Mutating an antibody Fv against a Nocardia YbaB/EbfC protein

The target was a YbaB/EbfC family DNA-binding protein from Nocardia: MTEDLDRLAHRVAELNAAVGEVRGTSYSPDGSVHIEVDIYGAITRLRLNEFAMEHGPERFAELIIDCHDRAHAAAVIDARSAYESVRAQQDSRGIR

The starting Fv, numbered sequentially along each chain, was: VH: QVELVQSGAEVKKPGESLKISCKGSGYTFKRGVIGWVRQAPGKGLEWMGEIVTFDGITEYSPSFQGQVTISADKSISTAYLQWSSLKASDTAMYYCARESDDHYALAYWGQGTLVTVSS VL: DIALTQPASVSGSPGQSITISCTGTSSDVGGLDDFSWYQQHPGKAPKLMIYEVSKRPSGVSNRFSGSKSGNTASLTISGLQAEDEADYYCSSWDIRHHRTVFGGGTKLTVL

Co-folded model of the target and the binder:
């Protein structure tokens, strides 16, 4: 029982580490906004170039929101792929 | 008016290097994203990759990763597509295209550069 | 990865409406809300006809319209004219790989 719980905890930790390392990125169509997020949508990098300020505030806000949404969607999709890859490796070794 | 003017047609032999160009005008070149699209004779469009011209960040299609190099020279408003060693299968029309400032679709297209690679 | 499937050809007579389909074959849905359509006449560069599913660039006739249902985008050309005879490509954004993907293209013949 204790060894089974330890093996399960290790497998869960391996899955969490793989998913937790995933980052999603996107940039705006004009290249002026660049956002990186983690799987929870927390911004881990934000880069604006000098042309970002040429937009009016409403358009600028729209670009940021769209760029964030795309970066987060990319992170979620890649997290699913990373999870499935590690699960498949665990299953092939007889680890459940 | 946004305009993309590409370098002229090329006739090359396998193993030769090549660098083709796409010069932008009518907009601030440092602003924007320039993509490259291949079309083999009688075939469809294939997205090869793109460059954010301000900072040189590139993205490549997996099919072309390591096969070509995309670059830009902001001082002359020009983007490049480059091969170190051409193959006969590189025979195609190559387009550069620019995204709109407001959406990701390829709103502006160059006239194309025909590359012919034959023995 | 997103793959986009189009019929190889469609045909119609002048004055008719025709529809060209474009179906995403991946379960990844993040890029399938950003469909675009390009027209290409022989020997010419592609021209953007529709972006963001249903939006027309300035200068594109309102005879061209776009729509989407699920993972299938549609381009409809009403009042078909001889000059509409061309190849049509759909495109979508592969958000996972931050890249554009094209469909295989559809040849439209005007009878």
């Amino acid at each position: 029982m204790t060894e089974d719980l330890d093996r399960l905890a290790h497998r869960v930790a391996e899955l969490n580490a793989a998913v937790g390392e995933v980052r999603g990125t996107s940039y705006s169509p004009d290249g002026s906004v660049h956002i990186e997020v983690d799987i929870y949508g927390a911004i881990t990098r934000l880069r604006l170039n000098e042309f970002a300020m040429e937009h009016g505030p409403e358009r600028f806000a729209e670009l940021i929101i769209d760029c964030h949404d795309r970066a987060h969607a990319a992170a979620v999709i890649d997290a699913r792929s990373a999870y499935e890859s590690v699960r498949a490796q665990q299953d092939s070794r007889g680890i459940r | 008016q946004v305009e993309l003017v590409q370098s002229g047609a090329e006739v090359k032999k396998p193993g030769e290097s090549l660098k083709i160009s796409c010069k932008g005008s009518g907009y601030t070149f440092k602003r924007g994203v320039i993509g490259w699209v291949r079309q083999a004779p009688g075939k469809g469009l294939e997205w090869m990759g793109e460059i954010v011209t301000f900072d040189g960040i590139t993205e490549y299609s997996p099919s072309f990763q390591g096969q070509v190099t995309i670059s830009a020279d902001k001082s002359i408003s020009t983007a490049y597509l480059q091969w170190s060693s051409l193959k006969a299968s590189d025979t195609a029309m190559y387009y550069c295209a620019r995204e709109s400032d407001d959406h990701y679709a390829l709103a502006y297209w160059g006239q194309g550069t025909l590359v012919t690679v034959s023995s | 990865d997103i793959a986009l499937t189009q019929p190889a050809s469609v045909s119609g007579s002048p004055g008719q409406s025709i529809t060209i389909s474009c179906t995403g074959t991946s379960s990844d849905v993040g890029g399938l809300d950003d469909f675009s359509w390009y027209q290409q006449h022989p020997g010419k560069a592609p021209k953007l006809m529709i972006y963001e599913v249903s939006k027309r660039p300035s200068g594109v006739s309102n005879r061209f319209s776009g729509s989407k249902s699920g993972n299938t985008a549609s381009l409809t050309i009403s009042g078909l004219q001889a000059e509409d005879e061309a190849d049509y490509y759909c495109s979508s954004w592969d958000i996972r790989h931050h890249r554009t993907v094209f469909g295989g293209g559809t040849k439209l013949t005007v009878l």

All structures and changes in binding described here were computed, not measured.

The first step combined heavy-chain Tyr104 to Phe with light-chain Gly30 to Arg and Arg96 to Asn, and the predicted effect was a large reduction in binding relative to the starting design. Tyr104 had hydrogen-bonded to the target's Tyr27 backbone and lain against its Ser28, Pro29 and Arg70. Arg96 had met target Ile77, Asp78 and Ser81, while Gly30 had no lasting contact. The variant could not be placed reliably. Losing the tyrosine hydroxyl may have mattered, but the mutations were not separated.

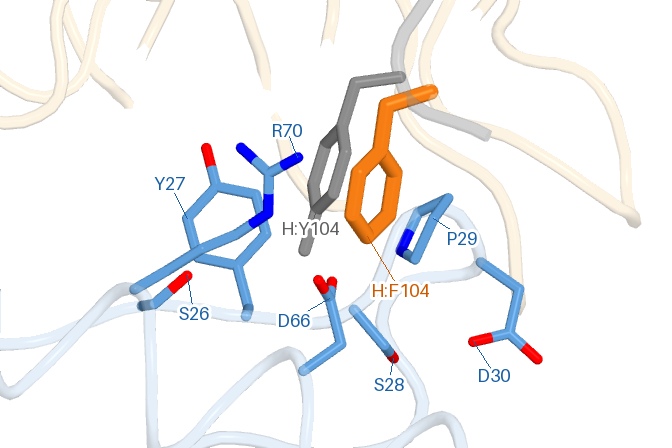
Heavy-chain Tyr104 (gray) to Phe (orange), overlaid on the earlier pose, with target residues including Tyr27, Pro29 and Arg70 in blue. Dashes in these pictures mark polar contacts in a single prediction; only those that persist from model to model count as bonds in the text.

The light-chain Asp28 to Gly variant was predicted to bind about as strongly as the starting design. Neither residue touched the target consistently, and the mutation was not kept.

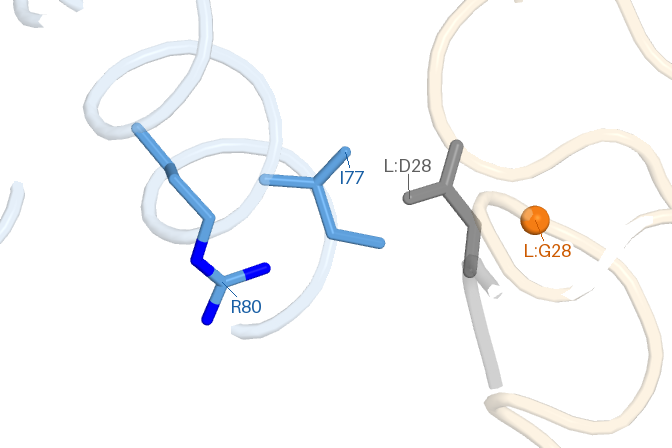
Light-chain Asp28 to Gly, with target Ile77 and Arg80.

With heavy-chain Asp101 to His, the modelled Fv gripped far less tightly than the starting design. The aspartate had rested against target Asp30, and the variant had no dependable binding pose. Removing one of two neighboring acids would ordinarily seem helpful, so the contacts did not explain this loss.

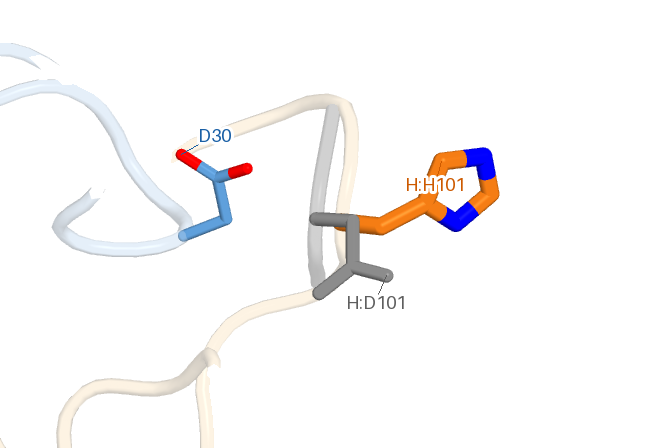
Heavy-chain Asp101 to His, overlaid on the earlier pose beside target Asp30.

Next came light-chain Val53 to Asp and His98 to Asn, and predicted affinity improved. The histidine had simply leaned on target Ser26 and Tyr27. Asparagine, whose amide can both donate and accept hydrogen bonds, kept the Tyr27 contact and bonded to the backbone and side chain of target Thr25. Light-chain Trp93 also settled against target Tyr27. Position 53 made no regular contact either way, so Asn98 seemed the likelier cause, though it was not isolated. Both mutations were carried forward.

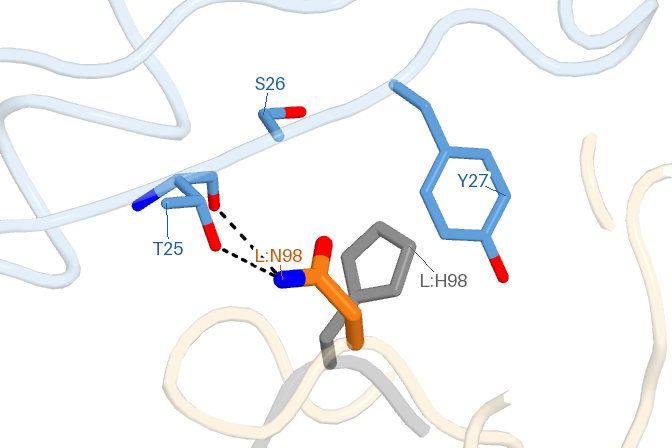
Light-chain His98 to Asn, with target Thr25, Ser26 and Tyr27.

Against this new best design, heavy-chain Asp101 to Thr with Tyr104 to Leu ranked far lower for predicted binding. Asp101 had touched target Asp30, and Tyr104 had spanned target Tyr27 through Pro29 as well as Arg70. No trustworthy pose emerged. Leucine offers neither the ring nor the hydroxyl of tyrosine, but position 101 had already proved sensitive, so either mutation could have been responsible.

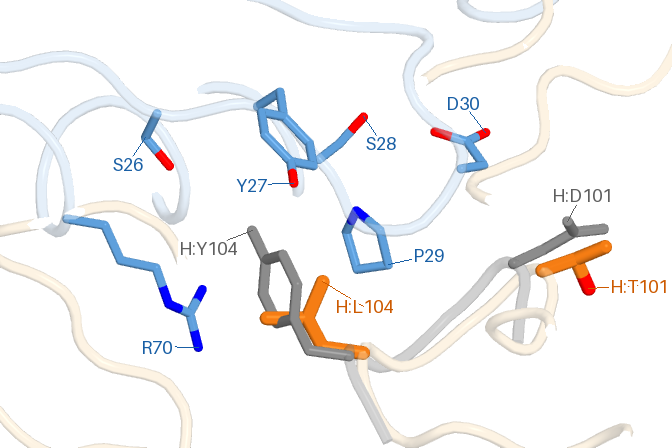
Heavy-chain Tyr104 to Leu and Asp101 to Thr, overlaid on the earlier pose with target Ser26 through Asp30 and Arg70.

The computed effect of heavy-chain Arg31 to Asp, judged against the best design so far, was a large drop in binding. The arginine had formed salt bridges with the target's Asp30 and Glu54, packed against its Phe51 and hydrogen-bonded to its His55. The variant's placement was uncertain, but a carboxylate facing those acids would presumably be repelled.

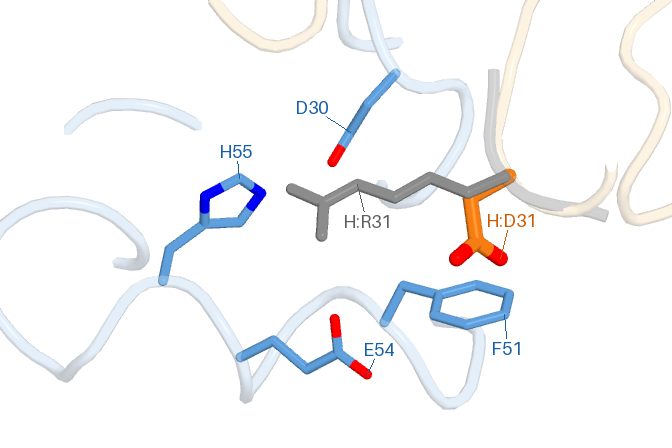
Heavy-chain Arg31 to Asp, overlaid on the earlier pose with target Asp30, Phe51, Glu54 and His55.

A variant with heavy-chain Glu99 to His, light-chain Asp53 to Val and light-chain Asn98 to Gln was expected to bind more strongly than the best design so far. Glu99 had only grazed target Pro29, whereas histidine hydrogen-bonded to its backbone. A proline backbone offers only an acceptor, which histidine can satisfy and a charged glutamate cannot. Gln98 still bonded to target Thr25 but moved its backbone hydrogen bond to target Tyr27, and the restored Val53 had no stable contact. Light-chain Asp33 lost a salt bridge to target Arg70. All three mutations were retained, their separate contributions unresolved.

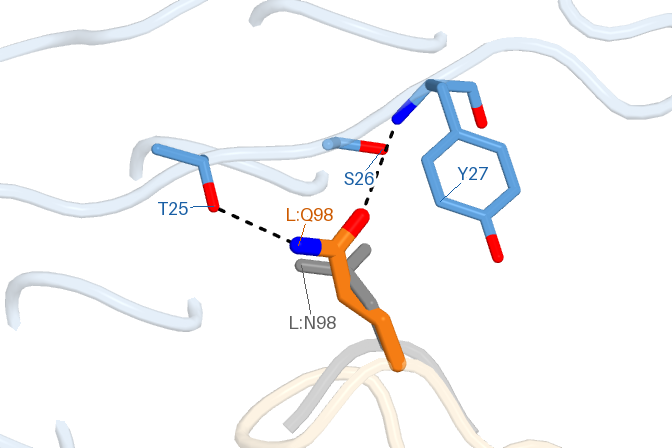
Light-chain Asn98 to Gln, with target Thr25, Ser26 and Tyr27.

The light-chain Ser27 to Thr form was modelled to hold the target about as tightly as the best design so far. Neither side chain engaged the target steadily, and serine stayed.

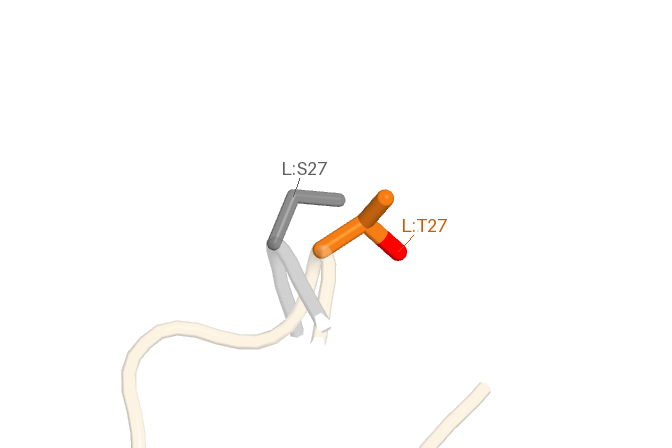
Light-chain Ser27 to Thr, with no target residue near enough to draw.

The following step made heavy-chain Lys30 to Arg, heavy-chain Arg31 to Gly and light-chain Asp34 to Phe, and predicted affinity was roughly maintained. Arg30 lay on target Phe51 as the lysine had. Gly31 gave up the salt bridges to target Asp30 and Glu54, and Phe34 replaced a salt bridge to target Arg70 with packing. Unless the other mutations compensated, this suggested that the earlier Asp31 variant suffered more from added negative charge than from the missing arginine. None was adopted.

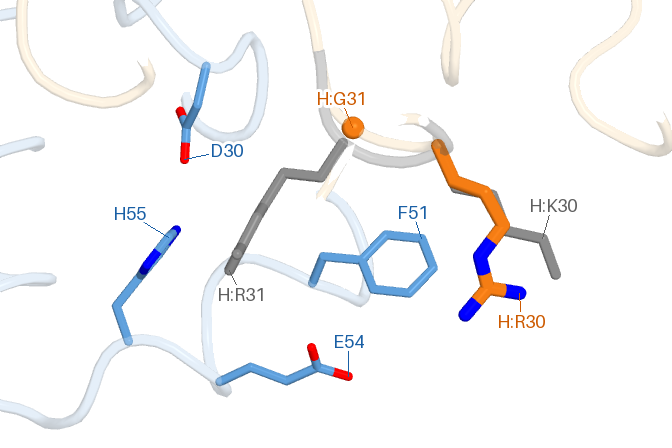
Heavy-chain Arg31 to Gly and Lys30 to Arg, with target Asp30, Phe51, Glu54 and His55.

Compared with the best design so far, light-chain Arg96 to Ser ranked about equally for predicted binding. Serine still touched target Ile77 but lost the salt bridge to target Asp78, which apparently contributed little. The arginine remained.

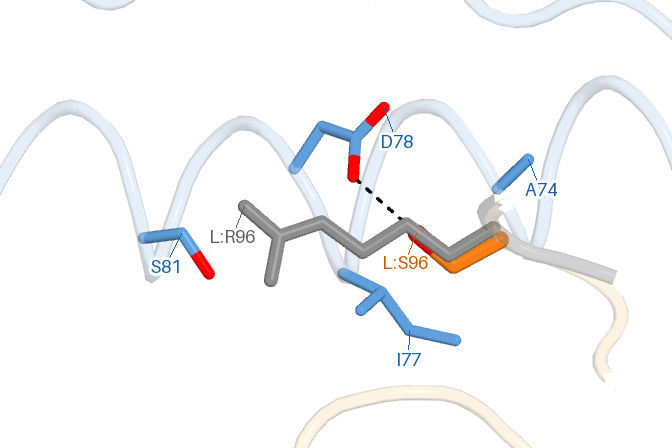
Light-chain Arg96 to Ser, with target Ala74, Ile77, Asp78 and Ser81.

The predicted effect of heavy-chain Tyr27 to Glu and Val33 to Thr, with light-chain Gln98 to Met, was neutral. Heavy-chain position 27 had no persistent contact, and Thr33 merely brushed target Pro29 where valine had packed against target Asp30. Methionine lay along target Thr25 through Tyr27 without glutamine's hydrogen bonds, and heavy-chain His99 lost its bond to target Pro29. Packing may have offset these losses. The best design so far was unchanged.

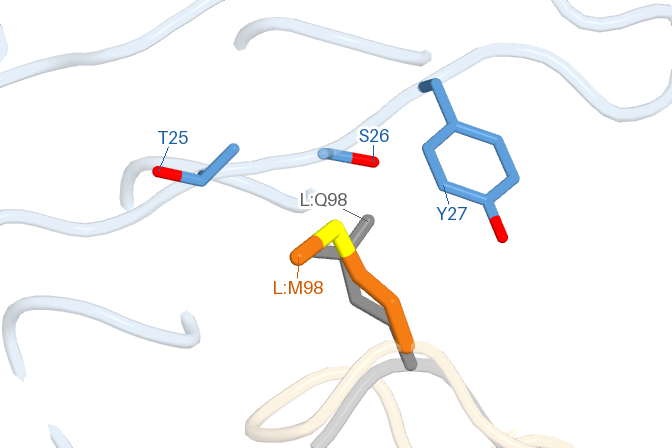
Light-chain Gln98 to Met, with target Thr25, Ser26 and Tyr27.

Light-chain Gln98 to Asn, made alone, gave a variant predicted to bind more strongly, and it was carried forward. The shorter amide released the backbone of target Tyr27 and again bonded to both the backbone and side chain of target Thr25, suggesting that its reach suited this strand better. Light-chain Ile95 gained contact with target Ala74, and the salt bridge to target Arg70 passed from light-chain Asp34 to Asp33. In hindsight, the earlier gain involving heavy-chain His99 had probably come despite the glutamine.

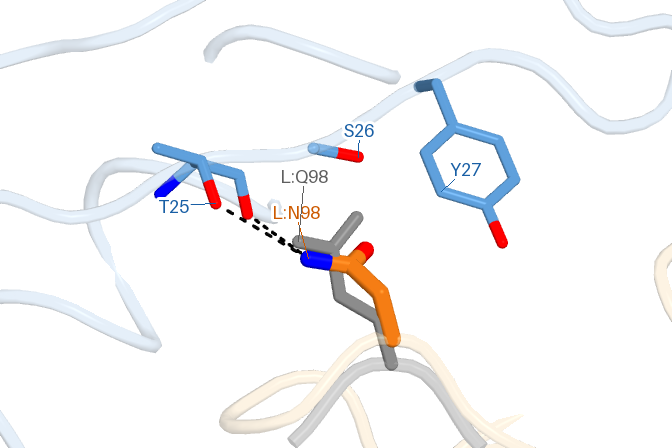
Light-chain Gln98 to Asn, with target Thr25, Ser26 and Tyr27.

With heavy-chain His99 to Lys, heavy-chain Asp101 to His and light-chain Asn98 to Gln, the modelled grip was weaker than in the best design so far. Lysine lost the hydrogen bond to target Pro29, His101 stayed against target Asp30, and glutamine held only the backbone of target Thr25. The backbone bond between heavy-chain Gly32 and target Asp30 also disappeared. His101 and Gln98 had each fared worse in single comparisons, so the loss could not be assigned to lysine.

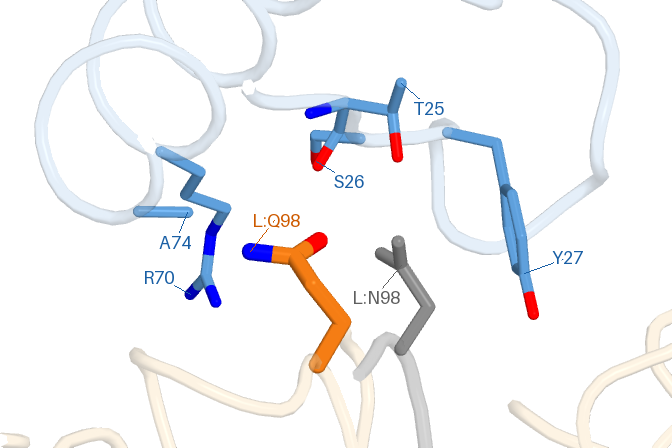
Light-chain Asn98 to Gln, with target Thr25 through Tyr27, Arg70 and Ala74.

Then came light-chain Trp93 to Leu and Asn98 to Phe, and predicted affinity worsened. Tryptophan had rested on target Tyr27, while the smaller leucine only skimmed target Arg70. Phenylalanine covered target Ser26 and Tyr27 but could not replace the hydrogen bonds to target Thr25. Either loss could have accounted for the decline, and the pair was dropped.

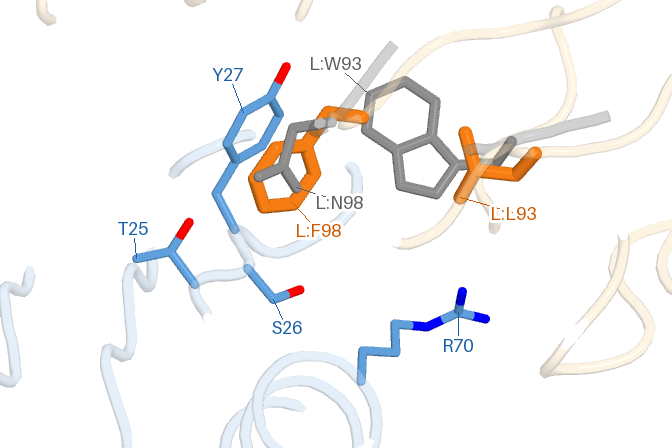
Light-chain Asn98 to Phe and Trp93 to Leu, with target Thr25 through Tyr27 and Arg70.

Set against the best design so far, heavy-chain Gly32 to Asn with Tyr104 to Gln ranked far lower for computed binding. Asn32 lost glycine's backbone-to-backbone hydrogen bond with target Asp30, and neighboring heavy-chain Arg31 lost its salt bridge to that residue. Gln104 still touched target Pro29 and Arg70 but lacked tyrosine's hydrogen bonds to the target's Tyr27 backbone and Arg70. Together the mutations seemed to loosen the hold on this loop of the target.

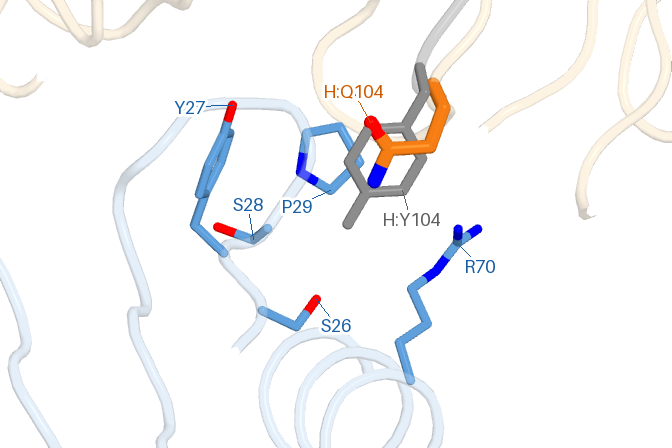
Heavy-chain Tyr104 to Gln, with target Ser26 through Pro29 and Arg70.

The best design overall differed from the start only by heavy-chain Glu99 to His and light-chain His98 to Asn. It ranked far above the start for predicted binding, with moderate confidence in the modelled interface. Its sequence was: VH: QVELVQSGAEVKKPGESLKISCKGSGYTFKRGVIGWVRQAPGKGLEWMGEIVTFDGITEYSPSFQGQVTISADKSISTAYLQWSSLKASDTAMYYCARHSDDHYALAYWGQGTLVTVSS VL: DIALTQPASVSGSPGQSITISCTGTSSDVGGLDDFSWYQQHPGKAPKLMIYEVSKRPSGVSNRFSGSKSGNTASLTISGLQAEDEADYYCSSWDIRHNRTVFGGGTKLTVL

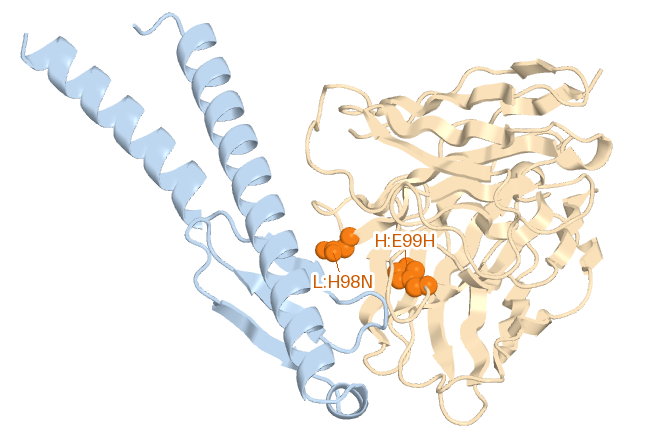
The final complex, with the target pale blue, the Fv pale orange, and heavy-chain His99 and light-chain Asn98 as orange spheres.

The predictions favored a binder that hydrogen-bonded to the target's backbone from Thr25 to Asp30. That meant a short amide at light-chain 98 and, on evidence from combined mutations, histidine at heavy-chain 99, glycine at heavy-chain 32 and tyrosine at heavy-chain 104. Around these, light-chain Trp93 supplied aromatic packing to target Tyr27. Heavy-chain Phe54 lay against target Phe51, and heavy-chain Asp102 and light-chain Asp33 paired with target Arg59 and Arg70, respectively, though these three were never varied.

The predictions disfavored an acid at heavy-chain 31, facing target Asp30 and Glu54, and every variant that replaced heavy-chain Asp101 or Tyr104. They were indifferent to the mutations tried at light-chain 27 and 28, and to trading the salt bridge of light-chain Arg96 for serine.